# Tuning a minibinder against a *Thermococcus* nucleotidyl transferase domain

The starting design is a 93-residue minibinder whose three helices sit against a helix and neighbouring loops of its target, the polymerase nucleotidyl transferase domain-containing protein from *Thermococcus barophilus*. Every structure and binding outcome here is computed, and none comes from an experiment.

Target sequence: MKDYKKIAEEFGREVSKLLGDQLVKVILFGSVARGKERENSDIDVLIIVRDNSWKIQQDVSGIVLKYLIKYGVYISVKVVTEEEFEIMRDMHSSFYHEVFREGIRIA

Starting binder: HLSPEEREEDIQKREAFKRIHEALRRLKKLAWFKKQNPGDEEIDEEVEEEVEELEELLEDLIAFLFKNADEDGKKTEELAKEAVEILVKQIRQ

This is the structural model for those sequences.
């Protein structure tokens, strides 16, 4: 079975390199963060950015595609701005609480 | 600020990206499903029918999304096409 946490950490470093100052943080969550991944699991990742431009969308998509090609692993990415993430926090969304309780910052 | 026409194009491009990723994820799931049911001709036929539909969809979405791509967009387009080819080959082998 693939080392999903190691792949996620590599992904986080590549995202950080590519997005530079636009990146706020990358958070691993879901089954891999809990250590409960199975063969064919997706890797769930939250990417928090300053501005969610078209270039950000295209750049992140490119990296996701590279990992699908290289490892046969689908990295399920959610991209939000700092403002959007703060709104999720303030509304006490279940998604925010999952990320807060179980998320692992990987970049 | 985007004009109304630019906002509509942006929405369509973001939706196309979402649909491409959903279709690729579905292809990956089909590859796994077939692998877990080796030698099942009915499953093979059902999978192939969906693969053909997803291939056509992906071709159309990729063509739409990248029709006026700059250099960076062309690199992403090449990756998307390669991902489709790899997943489809895995399913058909």
């Amino acid at each position: 079975m693939k080392d999903y946490k190691k792949i996620a950490e590599e992904f986080g470093r590549e995202v950080s390199k590519l997005l530079g100052d636009q990146l706020v943080k990358v958070i691993l969550f879901g089954s891999v963060a809990r250590g409960k991944e199975r063969e064919n699991s997706d890797i769930d990742v939250l990417i928090i950015v300053r501005d969610n431009s078209w270039k950000i969308q295209q750049d992140v998509s490119g990296i996701v595609l590279k990992y699908l090609i290289k490892y046969g692993v689908y990295i399920s990415v959610k991209v939000v701005t700092e403002e959007e993430f703060e709104i999720m926090r303030d509304m006490h969304s279940s998604f925010y609480h999952e990320v807060f309780r179980e998320g692992i910052r990987i970049a | 600020h985007l004009s109304p026409e630019e906002r509509e194009e942006d929405i369509q491009k973001r939706e196309a990206f979402k649909r491409i990723h959903e279709a690729l994820r579905r292809l990956k799931k089909l590859a796994w499903f077939k692998k877990q049911n080796p030698g099942d001709e009915e499953i093979d036929e059902e999978v192939e029918e969906e693969v053909e539909e997803l291939e056509e969809l992906l071709e159309d979405l990729i063509a739409f999304l990248f029709k006026n791509a700059d250099e960076d967009g062309k690199k992403t387009e090449e990756l998307a096409k390669e991902a489709v080819e790899i997943l489809v080959k895995q399913i058909r082998q």

Binder helix 1 spans the site. K13, R14 and F17 gather around the target's W54, H21 and L24 meet the middle of the target helix, and R25, K28 and W32 reach the loops. Helix 2 adds binder L65 beside the same tryptophan. On helix 3, D72 pairs with target K55, while L79, E82, A83 and I86 surround target I69.

Each mutant is built on the current lead, the best design so far. All mutations are in the binder.

## Which way, if any, does K13->E/R14->K/L65->I/F66->Y move binding?

Downward, by prediction. Binder E13 and I65 still rest on target W54, but K14 only grazes it and loses arginine's hydrogen bond to the target's N52 backbone. Binder Y66 finds no lasting partner. Arginine's flat, branched tip may suit this corner better than lysine's amine, though the mutations are not tested separately.

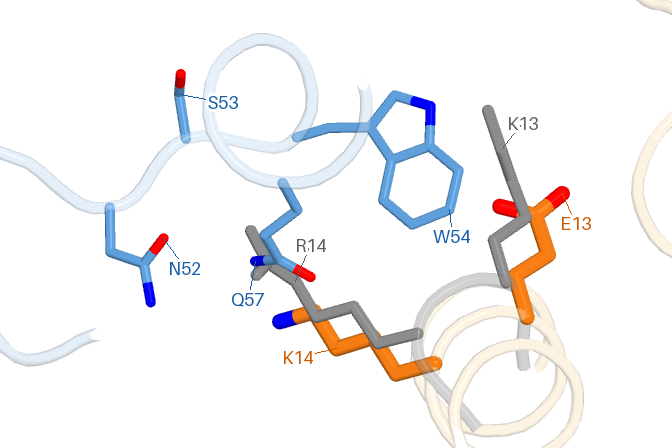
R14->K and K13->E near target N52, S53, W54 and Q57, with old side chains gray, new ones orange and target residues blue. Here and below, any dashes link polar atoms that lie close in one sampled model; the description keeps to bonds found in a majority of the models.

## How does R14->T/L65->R/E82->K compare with the current lead?

Its predicted affinity falls far short. Binder T14 trades target N52 and W54 for Q57, and R65 lets go of W54 too, while binder K82 stays on target I69. Uncovering the tryptophan plausibly costs more than binder D10 recovers by moving against it.

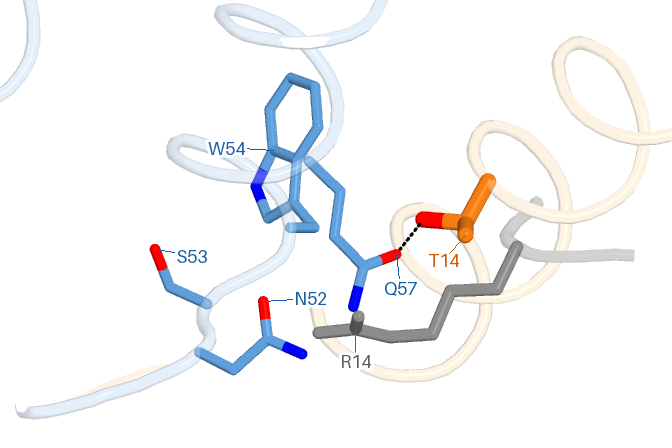
R14->T beside target N52, S53, W54 and Q57.

## Is F17->Y/L65->W/F66->M likely to hurt the interaction?

Yes, it is predicted to. Binder Y17 gains a hydrogen bond to target Q57, but the bulky W65 sits on target S61 instead of W54, and M66 makes no stable contact. Binder H21 and W32 also lose their packing against target S61 and E39, respectively, suggesting a disturbance along helix 1.

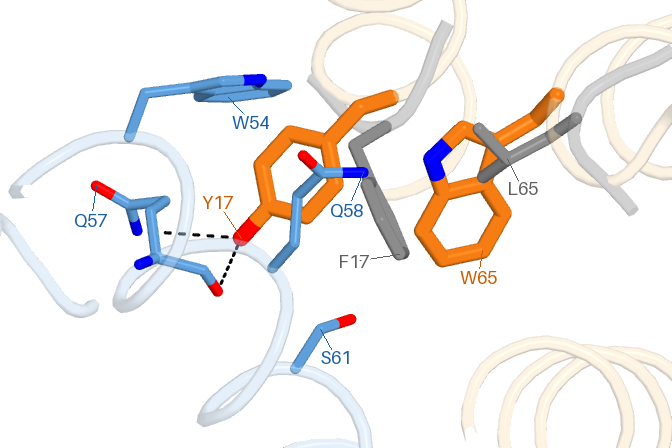
F17->Y and L65->W with target W54, Q57, Q58 and S61.

## Would K13->E/L24->A/L65->V outcompete the current lead?

No, it is expected to lose by a wide margin. Binder A24 only brushes target L68, which leucine covers, probably leaving a hydrophobic gap. Binder E13 and V65 stay on target W54, and new backbone hydrogen bonds appear, but the salt bridge from binder D72 to target K55 disappears.

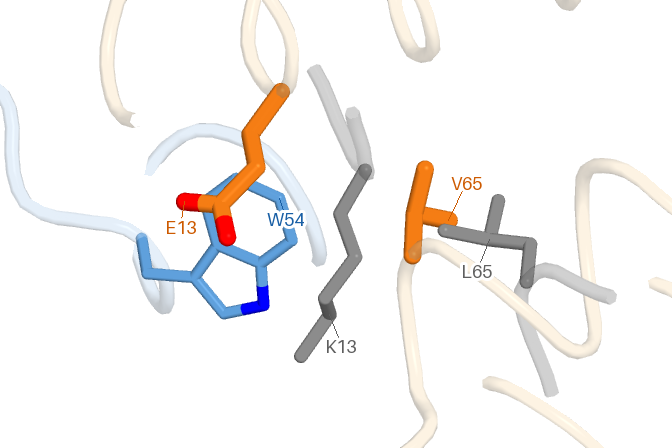
L65->V and K13->E around target W54.

## Would D10->Y/F17->V/R25->E/D70->E be preferred for engaging the target?

No, the current lead is predicted to bind far better. The mutant cannot be placed reliably, so only the old contacts offer clues. Binder R25 pairs with target D42, which glutamate would likely repel. Valine would also struggle to match the reach of binder F17 across target W54, Q58 and S61.

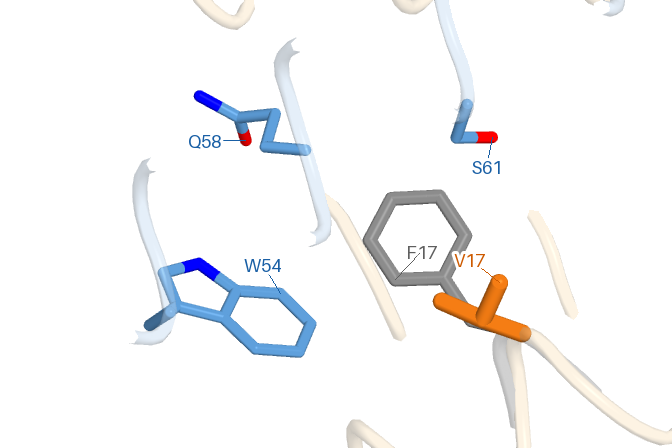
F17->V laid onto the earlier pose, by target W54, Q58 and S61.

## In what direction does L65->F/F66->L/L79->Y/L87->F shift binding?

Predicted binding goes down. Binder F65 and Y79 keep the partners their leucines had, F87 settles onto target L68, and L66 gives up only a faint touch on target Q58. Binder T76 even gains a hydrogen bond to that glutamine's backbone. The contacts do not explain the decline.

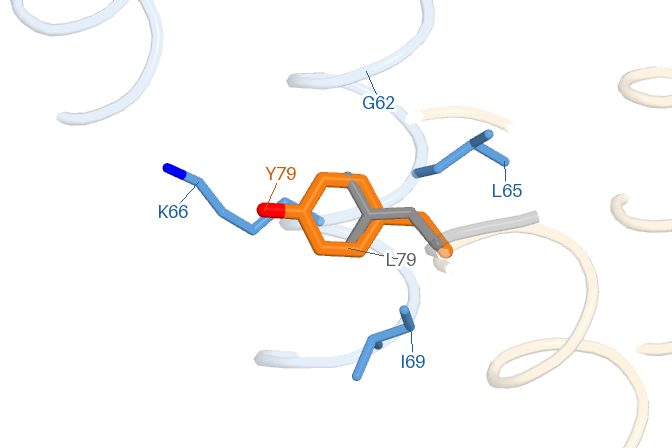
L79->Y against target G62, L65, K66 and I69.

## How does K13->L/H21->N/R25->D measure up in affinity?

It is computed to fall far below the current lead, and it docks differently. Binder L13 still meets target W54, but N21 lies against target Y74, without histidine's hydrogen bond to S61 or its cover of V64 and L65. Binder D25 loses the salt bridge to target D42. Giving up both hydrophobic cover and a charge pair may explain the move.

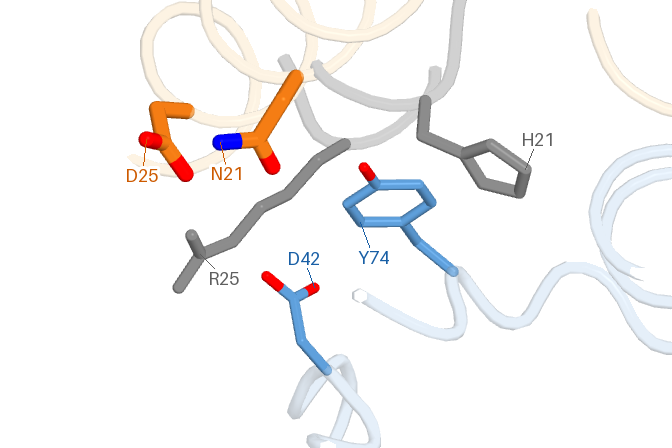
H21->N and R25->D near target D42 and Y74, with the old binder laid onto the new pose.

## Is K13->I/F17->Y/T76->V likely to weaken the interaction?

No, it is predicted to help, and this mutant replaces the starting design as the current lead. Binder V76 keeps target Q58 and adds G62. Glycine leaves an exposed patch of helix, which may suit valine's methyl group better than threonine's hydroxyl.

Binder Y17 shifts from target W54 to Q57 while holding Q58 and S61. Binder I13, R14 and L65 all ease off the tryptophan, so close packing there seems negotiable. F17->Y also appears in an earlier, weaker mutant, and no single mutation can claim the gain.

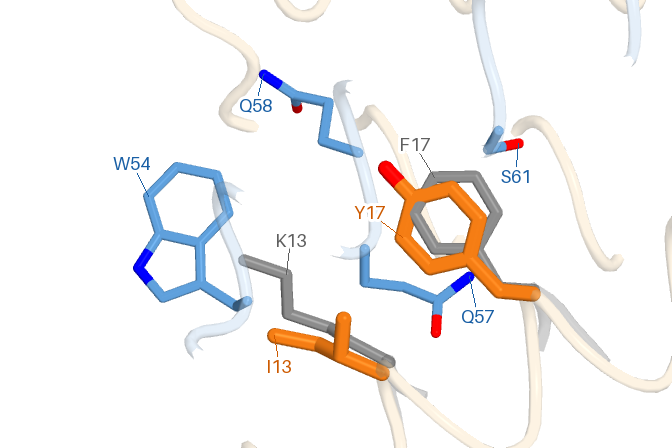
F17->Y and K13->I with target W54, Q57, Q58 and S61.

## Could D10->Y/H21->Y/V76->M beat the current lead to the target?

No, it is expected to lose heavily, and no dependable binding arrangement emerges. Binder H21 and V76 lie close against the target helix, around S61 and G62, so tyrosine and methionine may simply be too large there.

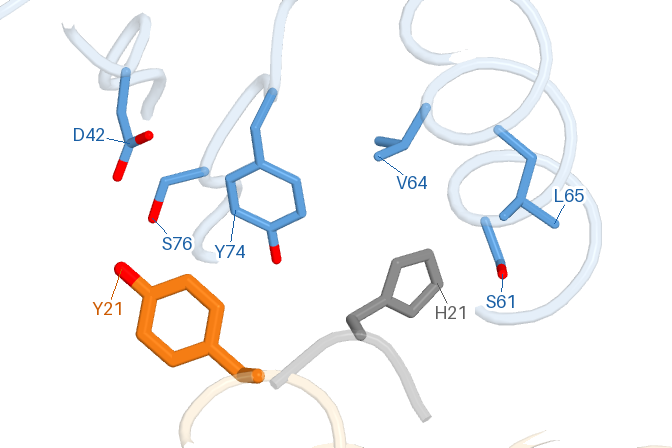
H21->Y laid onto the earlier pose, among target D42, S61, V64, L65 and Y74.

## Is D72->M/A83->G/I86->D the better choice for this target?

No, the predictions strongly favor the current lead and leave the mutant's position uncertain. Binder A83 and I86 normally enclose target I69. Glycine tends to loosen a helix, and aspartate is costly to bury beside isoleucine, so either could undermine that patch. Binder M72 also cannot form a salt bridge with target K55.

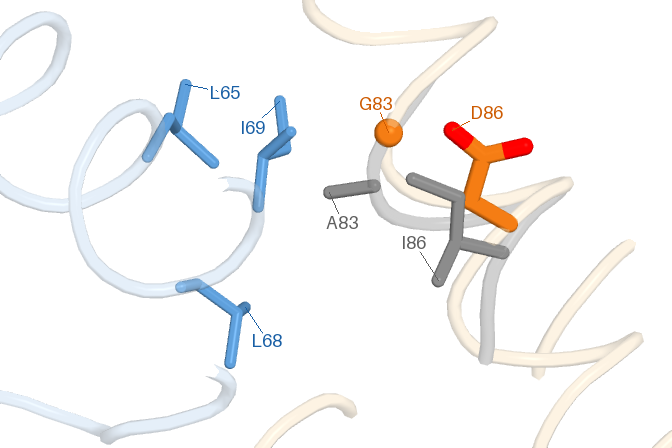
A83->G and I86->D laid onto the earlier pose, by target L65, L68 and I69.

## Where does W32->K/F66->T/V76->Y take binding?

Sharply downward in the prediction, with no trustworthy placement. In the current lead, W32 lies across target E39 and N40, and V76 fits against target Q58 and G62. The mutant may lose a broad contact at the loop while wedging a ring into a tight space on the helix.

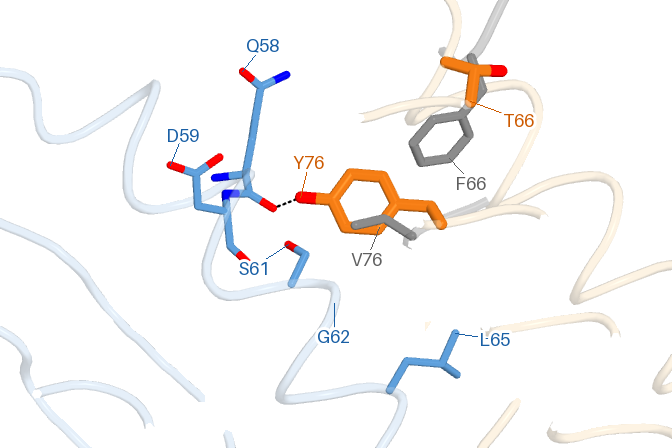
V76->Y and F66->T near target Q58, D59, S61, G62 and L65.

## How does R14->Y/K29->I/F66->Y stand against the current lead?

Its modelled affinity is far lower, and how it sits is unresolved. Binder K29 and F66 only skim the target, whereas R14 hydrogen-bonds to the target's N52 backbone. Losing that arginine is a reasonable suspect, though effects on the binder's own fold cannot be excluded.

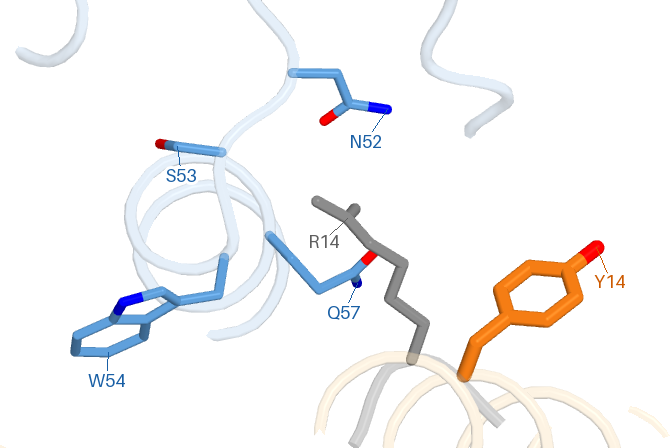
R14->Y laid onto the earlier pose, beside target N52, S53, W54 and Q57.

## Is K28->M/D70->N/D72->E likely to harm binding?

No, predicted binding stays about the same, and the mutations are not kept. Binder M28 loses the hydrogen bond to target N40 but holds V73 and Y74 and adds L68, which binder L87 now also reaches. Binder N70 stays peripheral, while E72 drops the salt bridge with target K55 and sits near the like-charged target D59. Better hydrophobic packing may offset poorer polar pairing.

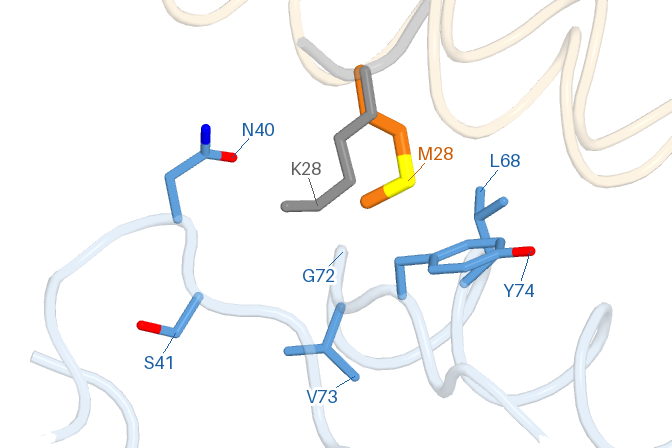
K28->M among target N40, L68, V73 and Y74.

## Would Y17->H/L24->V/K28->Q/F66->R win a contest with the current lead?

No, it is predicted to trail badly, without settling into a clear pose. Smaller side chains replace binder Y17 on target Q57, Q58 and S61, L24 on target L68, and K28 on the target loops. Together they may leave too much of helix 1 out of reach.

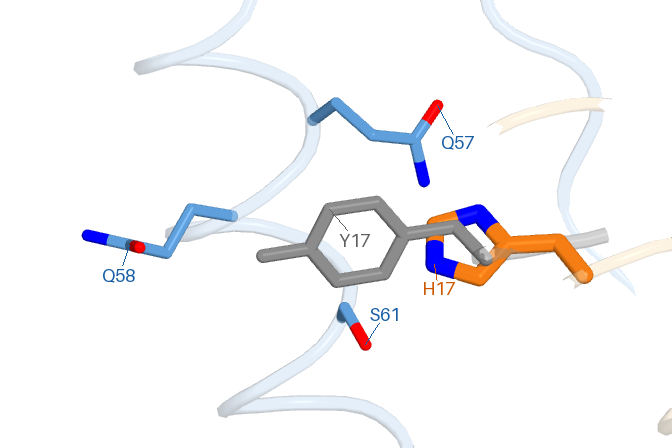
Y17->H laid onto the earlier pose, by target Q57, Q58 and S61.

## Would the target prefer Y17->L/D72->Y/A83->D?

No, the current lead is computed to bind far better, and the mutant's contacts cannot be assigned with confidence. Binder position 17 loses its ring, 72 loses the charge that pairs with target K55, and 83 would bring an acid against the hydrophobic target I69. Any of these could contribute.

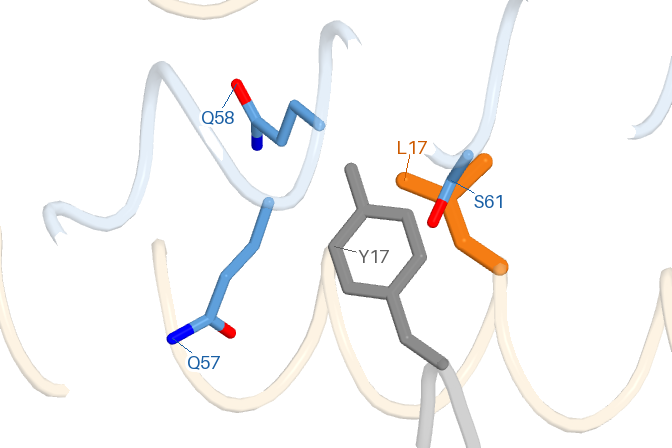
Y17->L with target Q57, Q58 and S61.

## Which way does K18->Q/H21->L/F66->K/E82->K move binding?

Upward, by prediction, making this the current lead. Binder L21 gives up histidine's hydrogen bond to target S61 but still covers target S61, V64 and L65, and adds packing and a backbone hydrogen bond with Y74. Leucine plausibly suits this largely hydrophobic patch.

Binder Q18 now reaches target Q57, binder K82 stays on target I69, and binder K66 has no lasting contact. Binder D10 also settles against target S53 and W54, hydrogen-bonding to the latter's backbone. The gain belongs to the whole set, and comes despite losing the links from binder R14 to target N52 and from binder D72 to target K55.

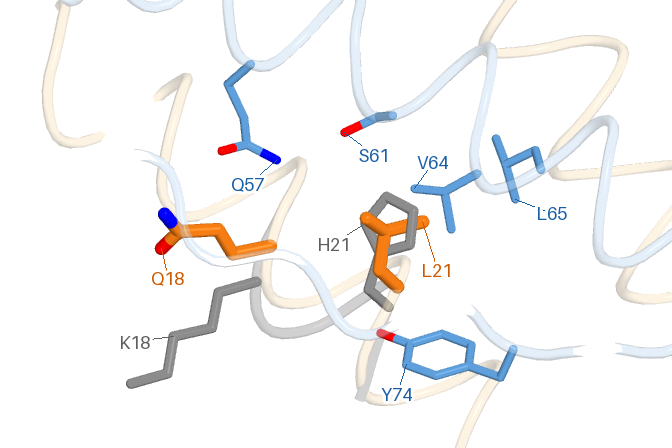
H21->L and K18->Q with target Q57, S61, V64, L65 and Y74.

## How does Y17->R/K28->E/W32->Y/L79->F compare in affinity?

It is predicted to fall far short, with no convincing docked structure. Binder E28 would bring negative charge toward a target loop that already carries E39 and D42, so repulsion is plausible. The mutant also removes the binder's ring at 17 and reshapes established packing at 32 and 79.

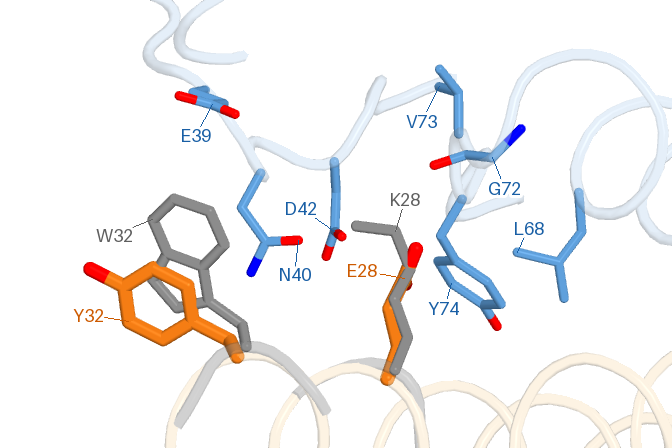
K28->E and W32->Y laid onto the earlier pose, near target E39, N40, D42, V73 and Y74.

## Would Q18->K/L24->I/K82->E/A83->I outcompete the current lead?

No, it is expected to lose by a long way, and its placement is unreliable. Binder positions 18 and 82 revert to residues that earlier leads tolerate, which casts suspicion on the isoleucines. Binder A83 already touches target I69 with just a methyl group, so a larger, branched side chain could push the helices apart.

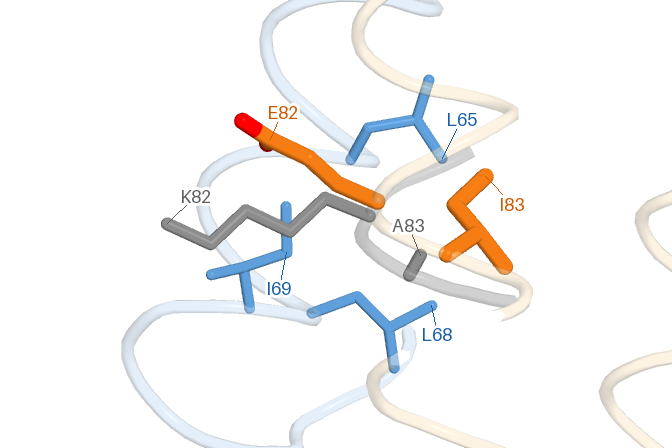
A83->I and K82->E laid onto the earlier pose, by target L65, L68 and I69.

## What does this target want from a binder?

The best design carries K13->I/F17->Y/T76->V together with K18->Q/H21->L/F66->K/E82->K. It is predicted to bind far better than the start, with a confidently modelled interface.

Final binder: HLSPEEREEDIQIREAYQRILEALRRLKKLAWFKKQNPGDEEIDEEVEEEVEELEELLEDLIAFLKKNADEDGKKVEELAKKAVEILVKQIRQ

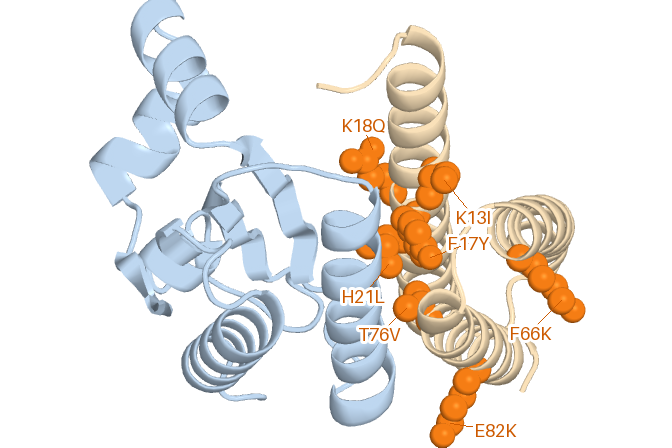
The final complex, with the target pale blue, the binder pale orange and side chains that differ from the start as orange spheres.

Along the target helix, the predictions favor a close fit. On binder helix 1, that means a phenylalanine or tyrosine ring at 17 by target Q58 and S61, leucine at 21 over target V64, L65 and Y74, and leucine retained at 24. On helix 3, they favor compact V76 against target G62, with L79, a small A83 and a hydrophobic I86 around target I69.

Toward the edges, they favor polar partners and broad side chains. Binder R25 pairs with target D42, K28 hydrogen-bonds to target N40, and W32 covers that loop, although methionine appears tolerable at 28. At the other end, binder D10, I13 and R14 surround target W54, while binder D70 links to target K55 and Q58.

The predictions disfavor mutants that put acids at binder positions 25 or 28, bring charge into 83 or 86, add bulk at 76, or replace binder R14 or L65. Because the mutations always come in groups, these preferences are inferred from combinations.